# An antibody Fv against CsgH

The target was CsgH, a curli-like amyloid fiber formation chaperone from Hyphomicrobiales.

Target sequence: MTCRIQAEPVAGYLRLQALARSDEDLQGRYLLSLNKHSATGTSRNVQSGSFALRPGQDEILSTVTLDGSAEGHYAADLTLEWYQGSTSCHSP

Starting Fv, numbered sequentially along each chain: VH: QVQLVQSGAEVKKPGASVKVSCKASGYTFTNRGMNWVRQAPGQGLEWMGNIYPDRGITNYNEKFKNRVTMTRDTSTSTVYMELSSLRSEDTAVYYCARSFLGSLEYWGQGTLVTVSS VL: DIVMTQSPDSLAVSLGERATINCKSSQSLTDSNDGKAELTWYQQKPGQPPKLLIYWADIRASGVPDRFSGSGSGTDFTLTISSLQAEDVAVYYCQNYQQFPLTFGGGTKVEIK

This is the structural model for those sequences.
Amino acid sequence: MTCRIQAEPVAGYLRLQALARSDEDLQGRYLLSLNKHSATGTSRNVQSGSFALRPGQDEILSTVTLDGSAEGHYAADLTLEWYQGSTSCHSP
Amino acid sequence: QVQLVQSGAEVKKPGASVKVSCKASGYTFTNRGMNWVRQAPGQGLEWMGNIYPDRGITNYNEKFKNRVTMTRDTSTSTVYMELSSLRSEDTAVYYCARSFLGSLEYWGQGTLVTVSS
Amino acid sequence: DIVMTQSPDSLAVSLGERATINCKSSQSLTDSNDGKAELTWYQQKPGQPPKLLIYWADIRASGVPDRFSGSGSGTDFTLTISSLQAEDVAVYYCQNYQQFPLTFGGGTKVEIK
């Protein structure tokens, strides 16, 4: 089980994608915690849900689109839990 | 068999700090998140935050964010919760509870923390 | 924060009769990916920690008797005890697991009539 958070600028926005990959069929839960700091203030977004992974596939668990001003002004944490364990990753 | 064993009851004065331990056994310590939940006398349950022992990543309830610190020691399979600047309203039983797929499956026995002048 | 509202606050039921506990969330707990509801039920007896009963709204935890069942989706959930036993006297809590902070209902005390 591996995770990552991919951040890409897209047409004036910043797109964050929570990704997971496994060598086994797995079922579990994810939690994406996002803190953003901008000229207009601070915001926190927390998203969670269930997932099912098949071997050899990168799965998009969640996609969050931020205003382009968030680039360099955010912190994201992704936690995955499944029947056998847990893992975490962050961005930047 | 999974066990979560917490440190003993504490009596503290306002303004002090308390550090409660939770020793885990019967499973691979780094495989599950550990949560802290408190219950004031005669009241309901309040989630304080959690820690994922593999990387030490924490998530705190905003209510406690500036007063709570959660740590772990993987060599002793122990998590710790420290609450600072104690007030009388922090008097509660503090539980550790292990995460499992949208639930808190195993709970420690609880630690009574009494804050009185 | 997701507010969890339980009803009733207390409930008296005769031995062998059905007990029904309701839980309402201030926003949907249903995961759009797979339709699972991130709602959990616990039982707590005096002087004891909570005990897990049901997770994902309707899945019984290991060792939980089959007289306990959960149902519901979206914002409305129910815990049912099909035939109340003496050992079921406790306070029951629902919990949001959909987002942080994890939040609990206020509890429902179940007693024997």

None of these binders was made or assayed; every structure and binding effect is a computed prediction.

## The contacts with target Tyr83, Ser50 and Arg29

The first mutant combined VH Arg32Glu with VL Asp34Glu. VH Arg32 had hydrogen-bonded to the backbone of target Trp82 and Tyr83, while VL Asp34 had packed against target Ser50 and hydrogen-bonded to it. Following the two changes, the complex was predicted to be less stable. The mutant could not be placed reliably on the target. Glutamate cannot donate hydrogen bonds to backbone carbonyls as arginine can, a plausible cause, although the longer acid in VL may also have contributed.

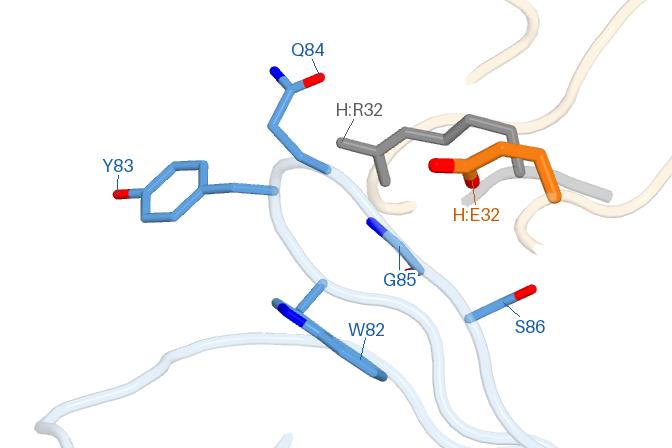
VH Arg32Glu beside target Trp82 and Tyr83, with the old side chain gray, the new one orange and the target's residues blue. Here and below, any dashes link polar atoms that lie close in one sampled model; the description keeps to bonds found in a majority of the models.

VL Glu38Lys reversed the charge of a CDR-L1 residue that formed a salt bridge with target Arg29 and a hydrogen bond with target Ser50. Relative to the running best, still the starting design, it seemed in the model to disfavor complex formation. No dependable binding geometry emerged, probably because an attractive ion pair had become two neighboring positive charges.

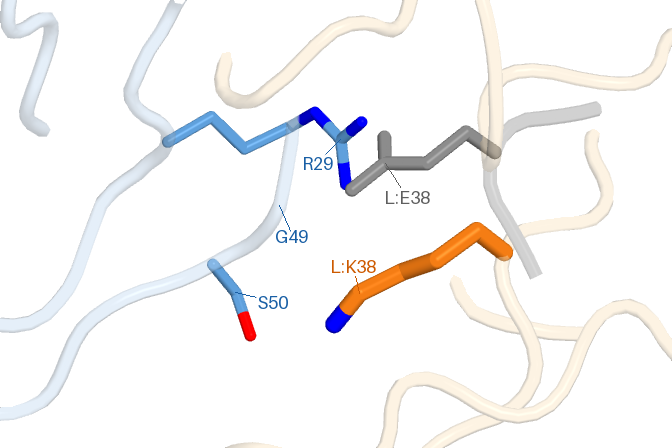
VL Glu38Lys with target Arg29, Gly49 and Ser50.

VL Glu38Asp kept the acid that paired with target Arg29 but shortened it by one methylene. This made for a worse predicted binder, and its position on the target was uncertain. Taken with the lysine mutant, the result suggested that the site needed both a negative charge and the reach of glutamate.

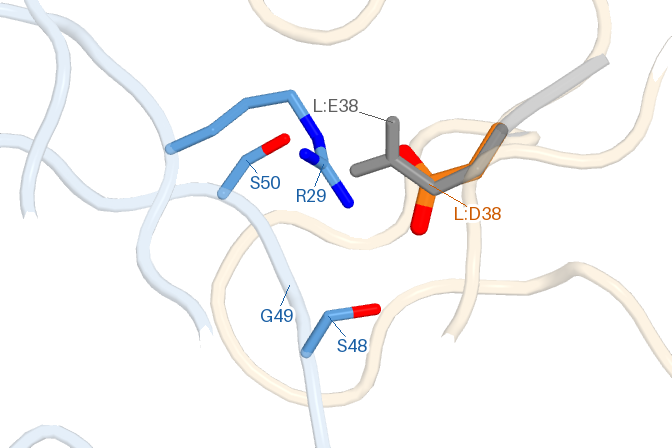
VL Glu38Asp, laid onto the earlier design's pose, with target Arg29 and Ser50.

VL Tyr97Thr altered a CDR-L3 residue that packed against target Arg29 and hydrogen-bonded to it through the main chain. With this change, modelled binding was improved, and the mutant became the running best. Threonine kept the main-chain bond and gave up the packing, while VH Leu101 gained packing and a backbone hydrogen bond with target Glu81. Removing the bulky ring may have let the neighboring CDR-H3 settle closer to the target.

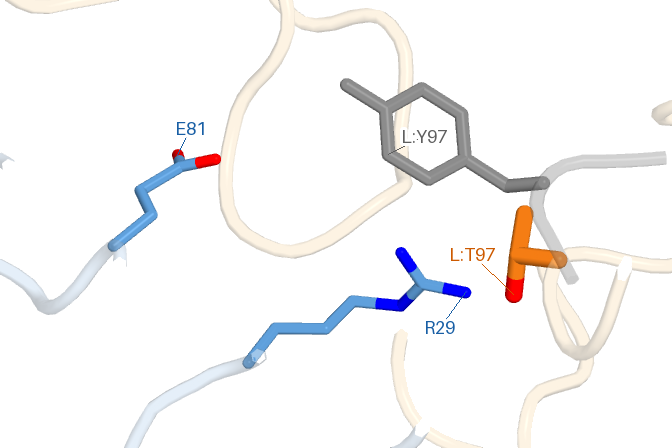
VL Tyr97Thr with target Arg29 and Glu81.

## The VH loops along the target strands

VH Ile57Gly removed a CDR-H2 side chain that rested against target Asp77. Following this change, computed binding was reduced, and no convincing arrangement of the complex was found. Glycine offers no side chain for packing and makes a loop more flexible, and either effect could have been responsible.

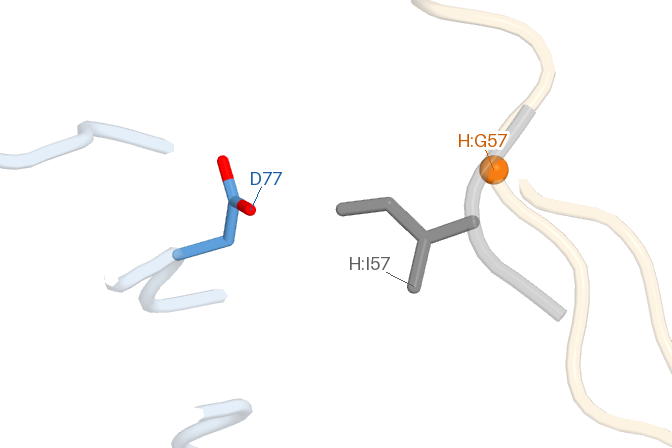
VH Ile57Gly with target Asp77.

The next mutant was VH Arg32Lys/Leu101Asn. In the running best, VH Arg32 packed and formed a salt bridge with target Glu81, besides bonding to the target backbone at Trp82 and Tyr83. VH Leu101 lay against target Gly28, Glu81, Trp82 and Tyr83, with a backbone hydrogen bond to Glu81. Following the pair of changes, the predicted complex was far less stable, and its geometry was unresolved. Lysine retains the charge but lacks arginine's broad array of donors, and asparagine puts a polar amide where a hydrocarbon had packed. Their separate costs could not be told apart.

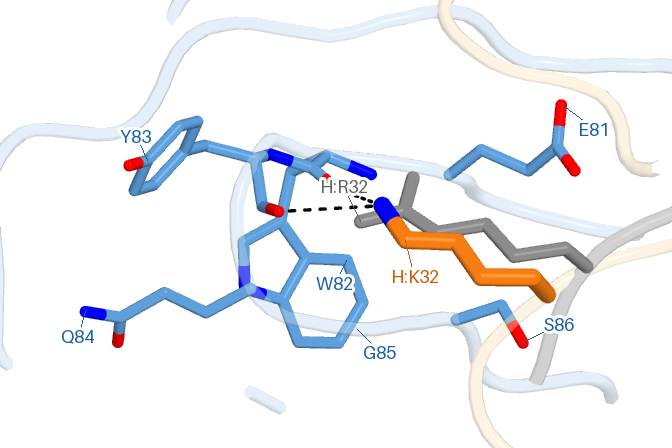
VH Arg32Lys with target Glu81, Trp82 and Tyr83.

VH Gly102Glu added an acid where CDR-H3 only grazed target Arg29 and Glu81. Relative to the running best, it appeared to disfavor formation of the modelled complex. The glutamate packed on target Arg29 but also came close to the like charge of target Glu81. Elsewhere, VL Glu38 lost a hydrogen bond to the backbone of target Ser50, and VL Trp56 lost its packing on that serine. Repulsion and crowding probably outweighed the added contact.

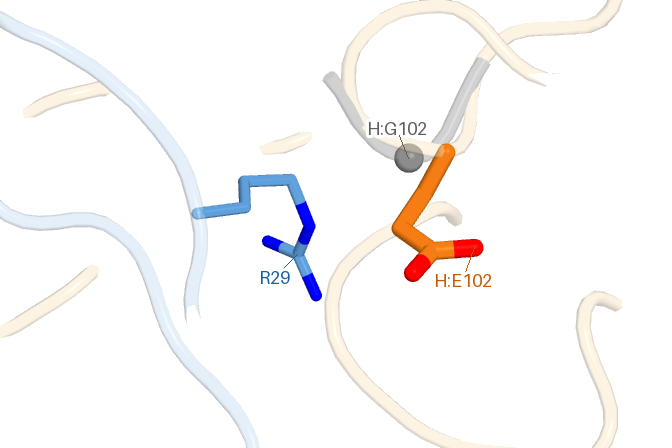
VH Gly102Glu with target Arg29.

## The nonpolar contacts and their surroundings

VL Phe100Trp enlarged the CDR-L3 ring that sat on target Leu31 and Val46. It made for a much worse predicted binder, with no well-defined docking position. These two aliphatic residues form a small hydrophobic patch on the target's strands, and the indole may have been too large to fit there.

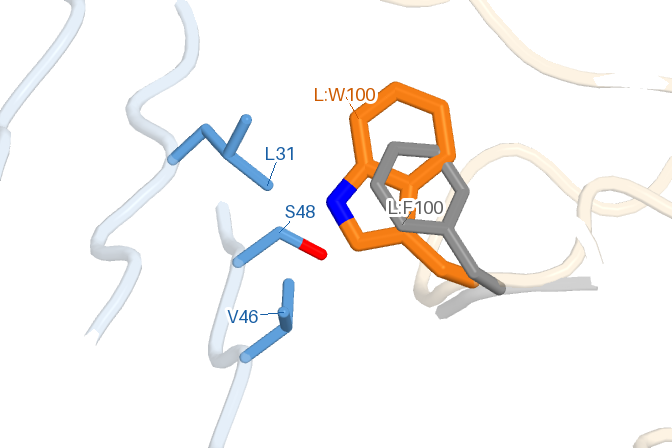
VL Phe100Trp with target Leu31, Val46 and Ser48.

VL Tyr55Leu changed a framework residue that hydrogen-bonded to target Tyr83. If this change were made, binding would be expected to suffer severely. The model could not settle on a complex. Leucine has neither the hydroxyl nor the length to make that bond, and the lost ring may also have supported nearby loops.

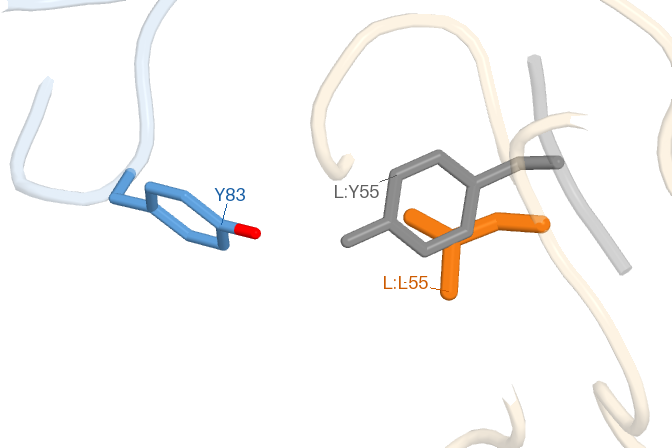
VL Tyr55Leu with target Tyr83.

VL Phe100Arg exchanged the ring on target Leu31 and Val46 for a flexible, charged side chain. Predicted binding was greatly reduced, and the Fv had no reliable placement. A guanidinium group is costly to strip of water, and the nonpolar patch presumably offered nothing in return.

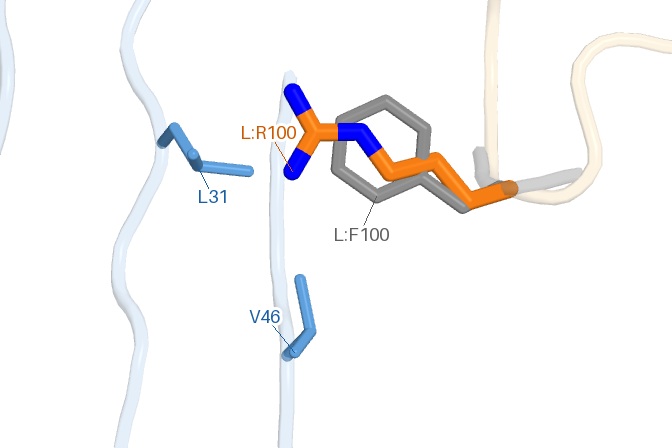
VL Phe100Arg, laid onto the earlier design's pose, with target Leu31 and Val46.

VH Thr30Leu and VL Asn33Phe were tried together. VH Thr30 had only brushed target Ser86, whereas VL Asn33 hydrogen-bonded to the backbone of target Ser50 and Leu61. Following these changes, the computed complex was far less stable, and its structure remained uncertain. A bulky ring in place of an amide that satisfied backbone groups seemed the likelier cause, though neither change was examined alone.

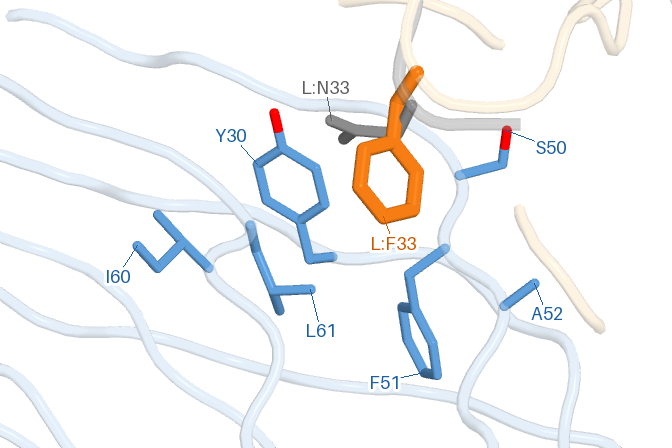
VL Asn33Phe with target Ser50, Phe51 and Leu61.

VH Leu101Tyr placed an aromatic residue where leucine nestled among target Gly28, Glu81, Trp82 and Tyr83. Relative to the running best, it was predicted to disfavor complex formation strongly. No trustworthy model of the complex resulted. The space over the target's glycine probably suited a compact nonpolar group, a reading also consistent with the earlier mutant containing asparagine here.

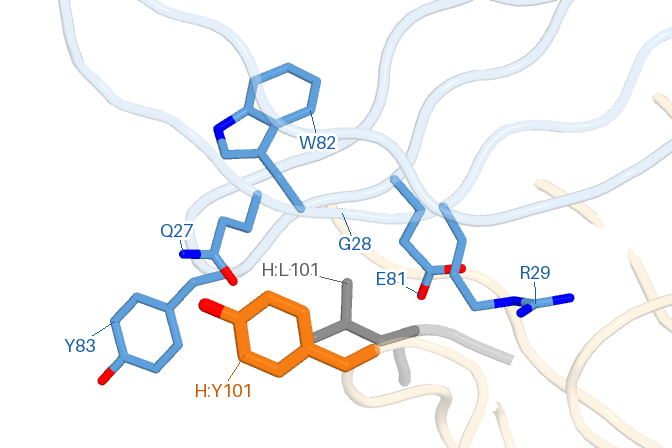
VH Leu101Tyr with target Gly28, Glu81, Trp82 and Tyr83.

VL Phe100His put a smaller, more polar ring at the position facing target Leu31 and Val46. It made for a worse predicted binder, though the drop was smaller than with tryptophan or arginine. Histidine held no persistent contact with the target. Together, the three replacements suggested that the patch favored both the size and the nonpolar character of phenylalanine.

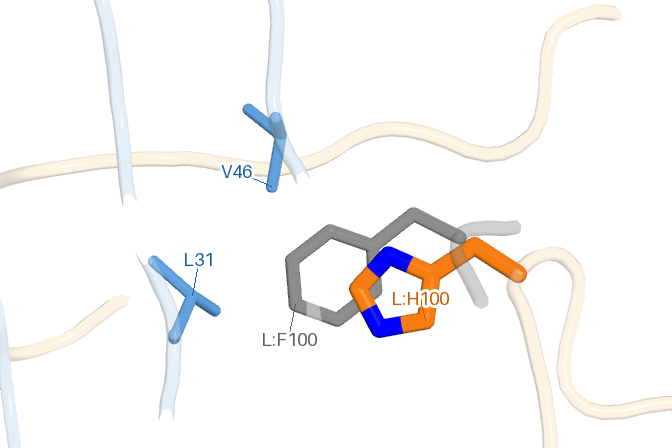
VL Phe100His with target Leu31 and Val46.

## The polar contacts around target Glu81, Arg29 and Ser50

VH Arg32Asn/Ser99Gly replaced the arginine that engaged target Glu81, Trp82 and Tyr83, along with a serine that scarcely reached target Glu81. If both changes were made, binding would probably be badly compromised, according to the prediction. The Fv's orientation was left undetermined. Asparagine is too short and lacks the charge to reproduce arginine's network, and glycine may have loosened CDR-H3. Every mutant lacking VH Arg32 had lost ground, but each had carried a second change.

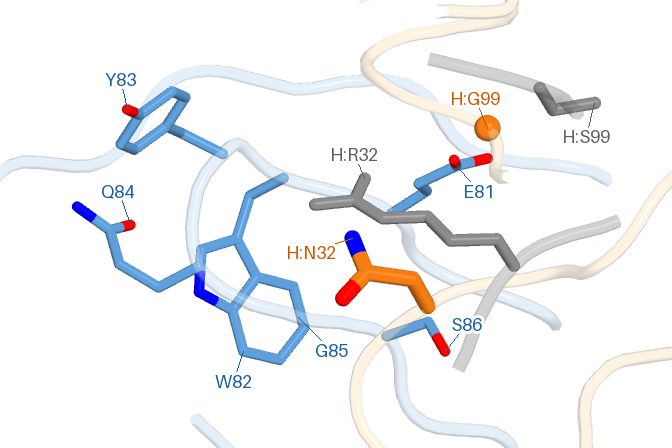
VH Arg32Asn/Ser99Gly with target Glu81, Trp82 and Tyr83.

VL Gln98His altered a CDR-L3 residue that made backbone hydrogen bonds with target Arg29 and Ser48. Following this change, predicted binding was enhanced, and the mutant, which retained VL Tyr97Thr, became the running best. Histidine kept the bond to target Arg29 but not the one to Ser48, so the contacts did not explain the gain.

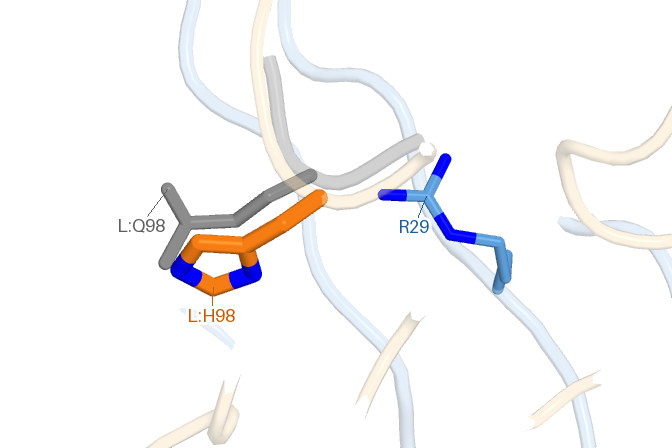
VL Gln98His with target Arg29.

VL Asp34Thr/Lys36Ile removed two charges from CDR-L1. VL Asp34 had packed on target Ser50 and Phe51, hydrogen-bonding to the serine and to the phenylalanine's backbone, and VL Lys36 had leaned on target Ser50. Following these changes, the modelled complex was more stable, and both were carried forward.

Threonine kept the packing and the bond to target Ser50 but not the bond to Phe51, while isoleucine made only glancing contact with target Gln27 and Ser50. VL Asp31 lost its packing on target Gly49, and VL Asn33 lost both bonds to the target backbone. Neutral side chains may have been cheaper to desolvate against this uncharged surface, but the contacts gave no clear reason, and neither change could be credited alone.

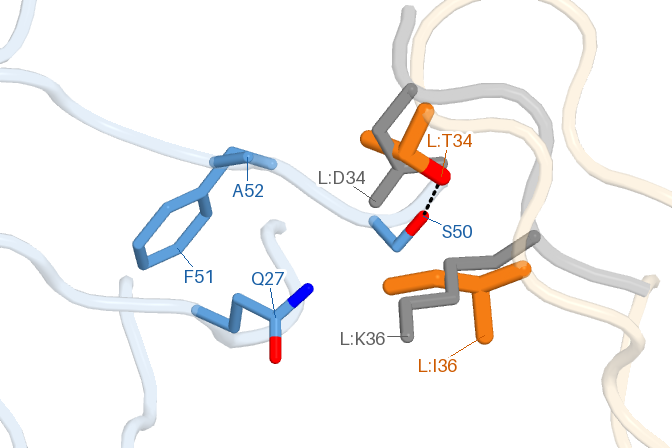
VL Asp34Thr/Lys36Ile with target Gln27, Ser50 and Phe51.

## The interface as a whole

The best design overall carried VL Asp34Thr/Lys36Ile/Tyr97Thr/Gln98His with an unchanged VH. It was predicted to bind far better than the starting design, and its interface was modelled with moderate confidence.

Final sequence: VH: QVQLVQSGAEVKKPGASVKVSCKASGYTFTNRGMNWVRQAPGQGLEWMGNIYPDRGITNYNEKFKNRVTMTRDTSTSTVYMELSSLRSEDTAVYYCARSFLGSLEYWGQGTLVTVSS VL: DIVMTQSPDSLAVSLGERATINCKSSQSLTDSNTGIAELTWYQQKPGQPPKLLIYWADIRASGVPDRFSGSGSGTDFTLTISSLQAEDVAVYYCQNTHQFPLTFGGGTKVEIK

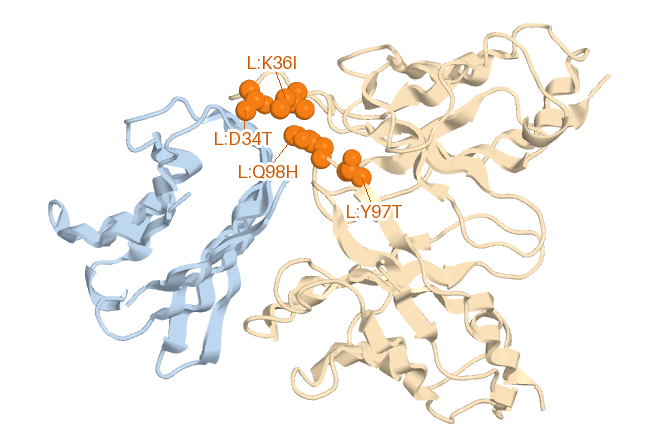
The final complex, with the target pale blue, the binder pale orange and the side chains that differ from the start shown as orange spheres.

The predictions favored a binder that met the target's charges with partners of sufficient reach: glutamate at VL 38 for target Arg29 and, on the evidence of double mutants, arginine at VH 32 for target Glu81 and the adjoining backbone. They favored closely fitted nonpolar groups, with phenylalanine at VL 100 on target Leu31 and Val46, and leucine at VH 101 over target Gly28 and Trp82. Isoleucine at VH 57 and tyrosine at VL 55 were also worth keeping.

The room for gain lay in the VL loops, with threonine at 97, histidine at 98, and the neutral pair of threonine at 34 and isoleucine at 36 near target Ser50. The predictions argued against reversing or shortening the acid facing target Arg29, adding an acid beside target Glu81, and putting larger or more polar side chains into the fitted nonpolar sites.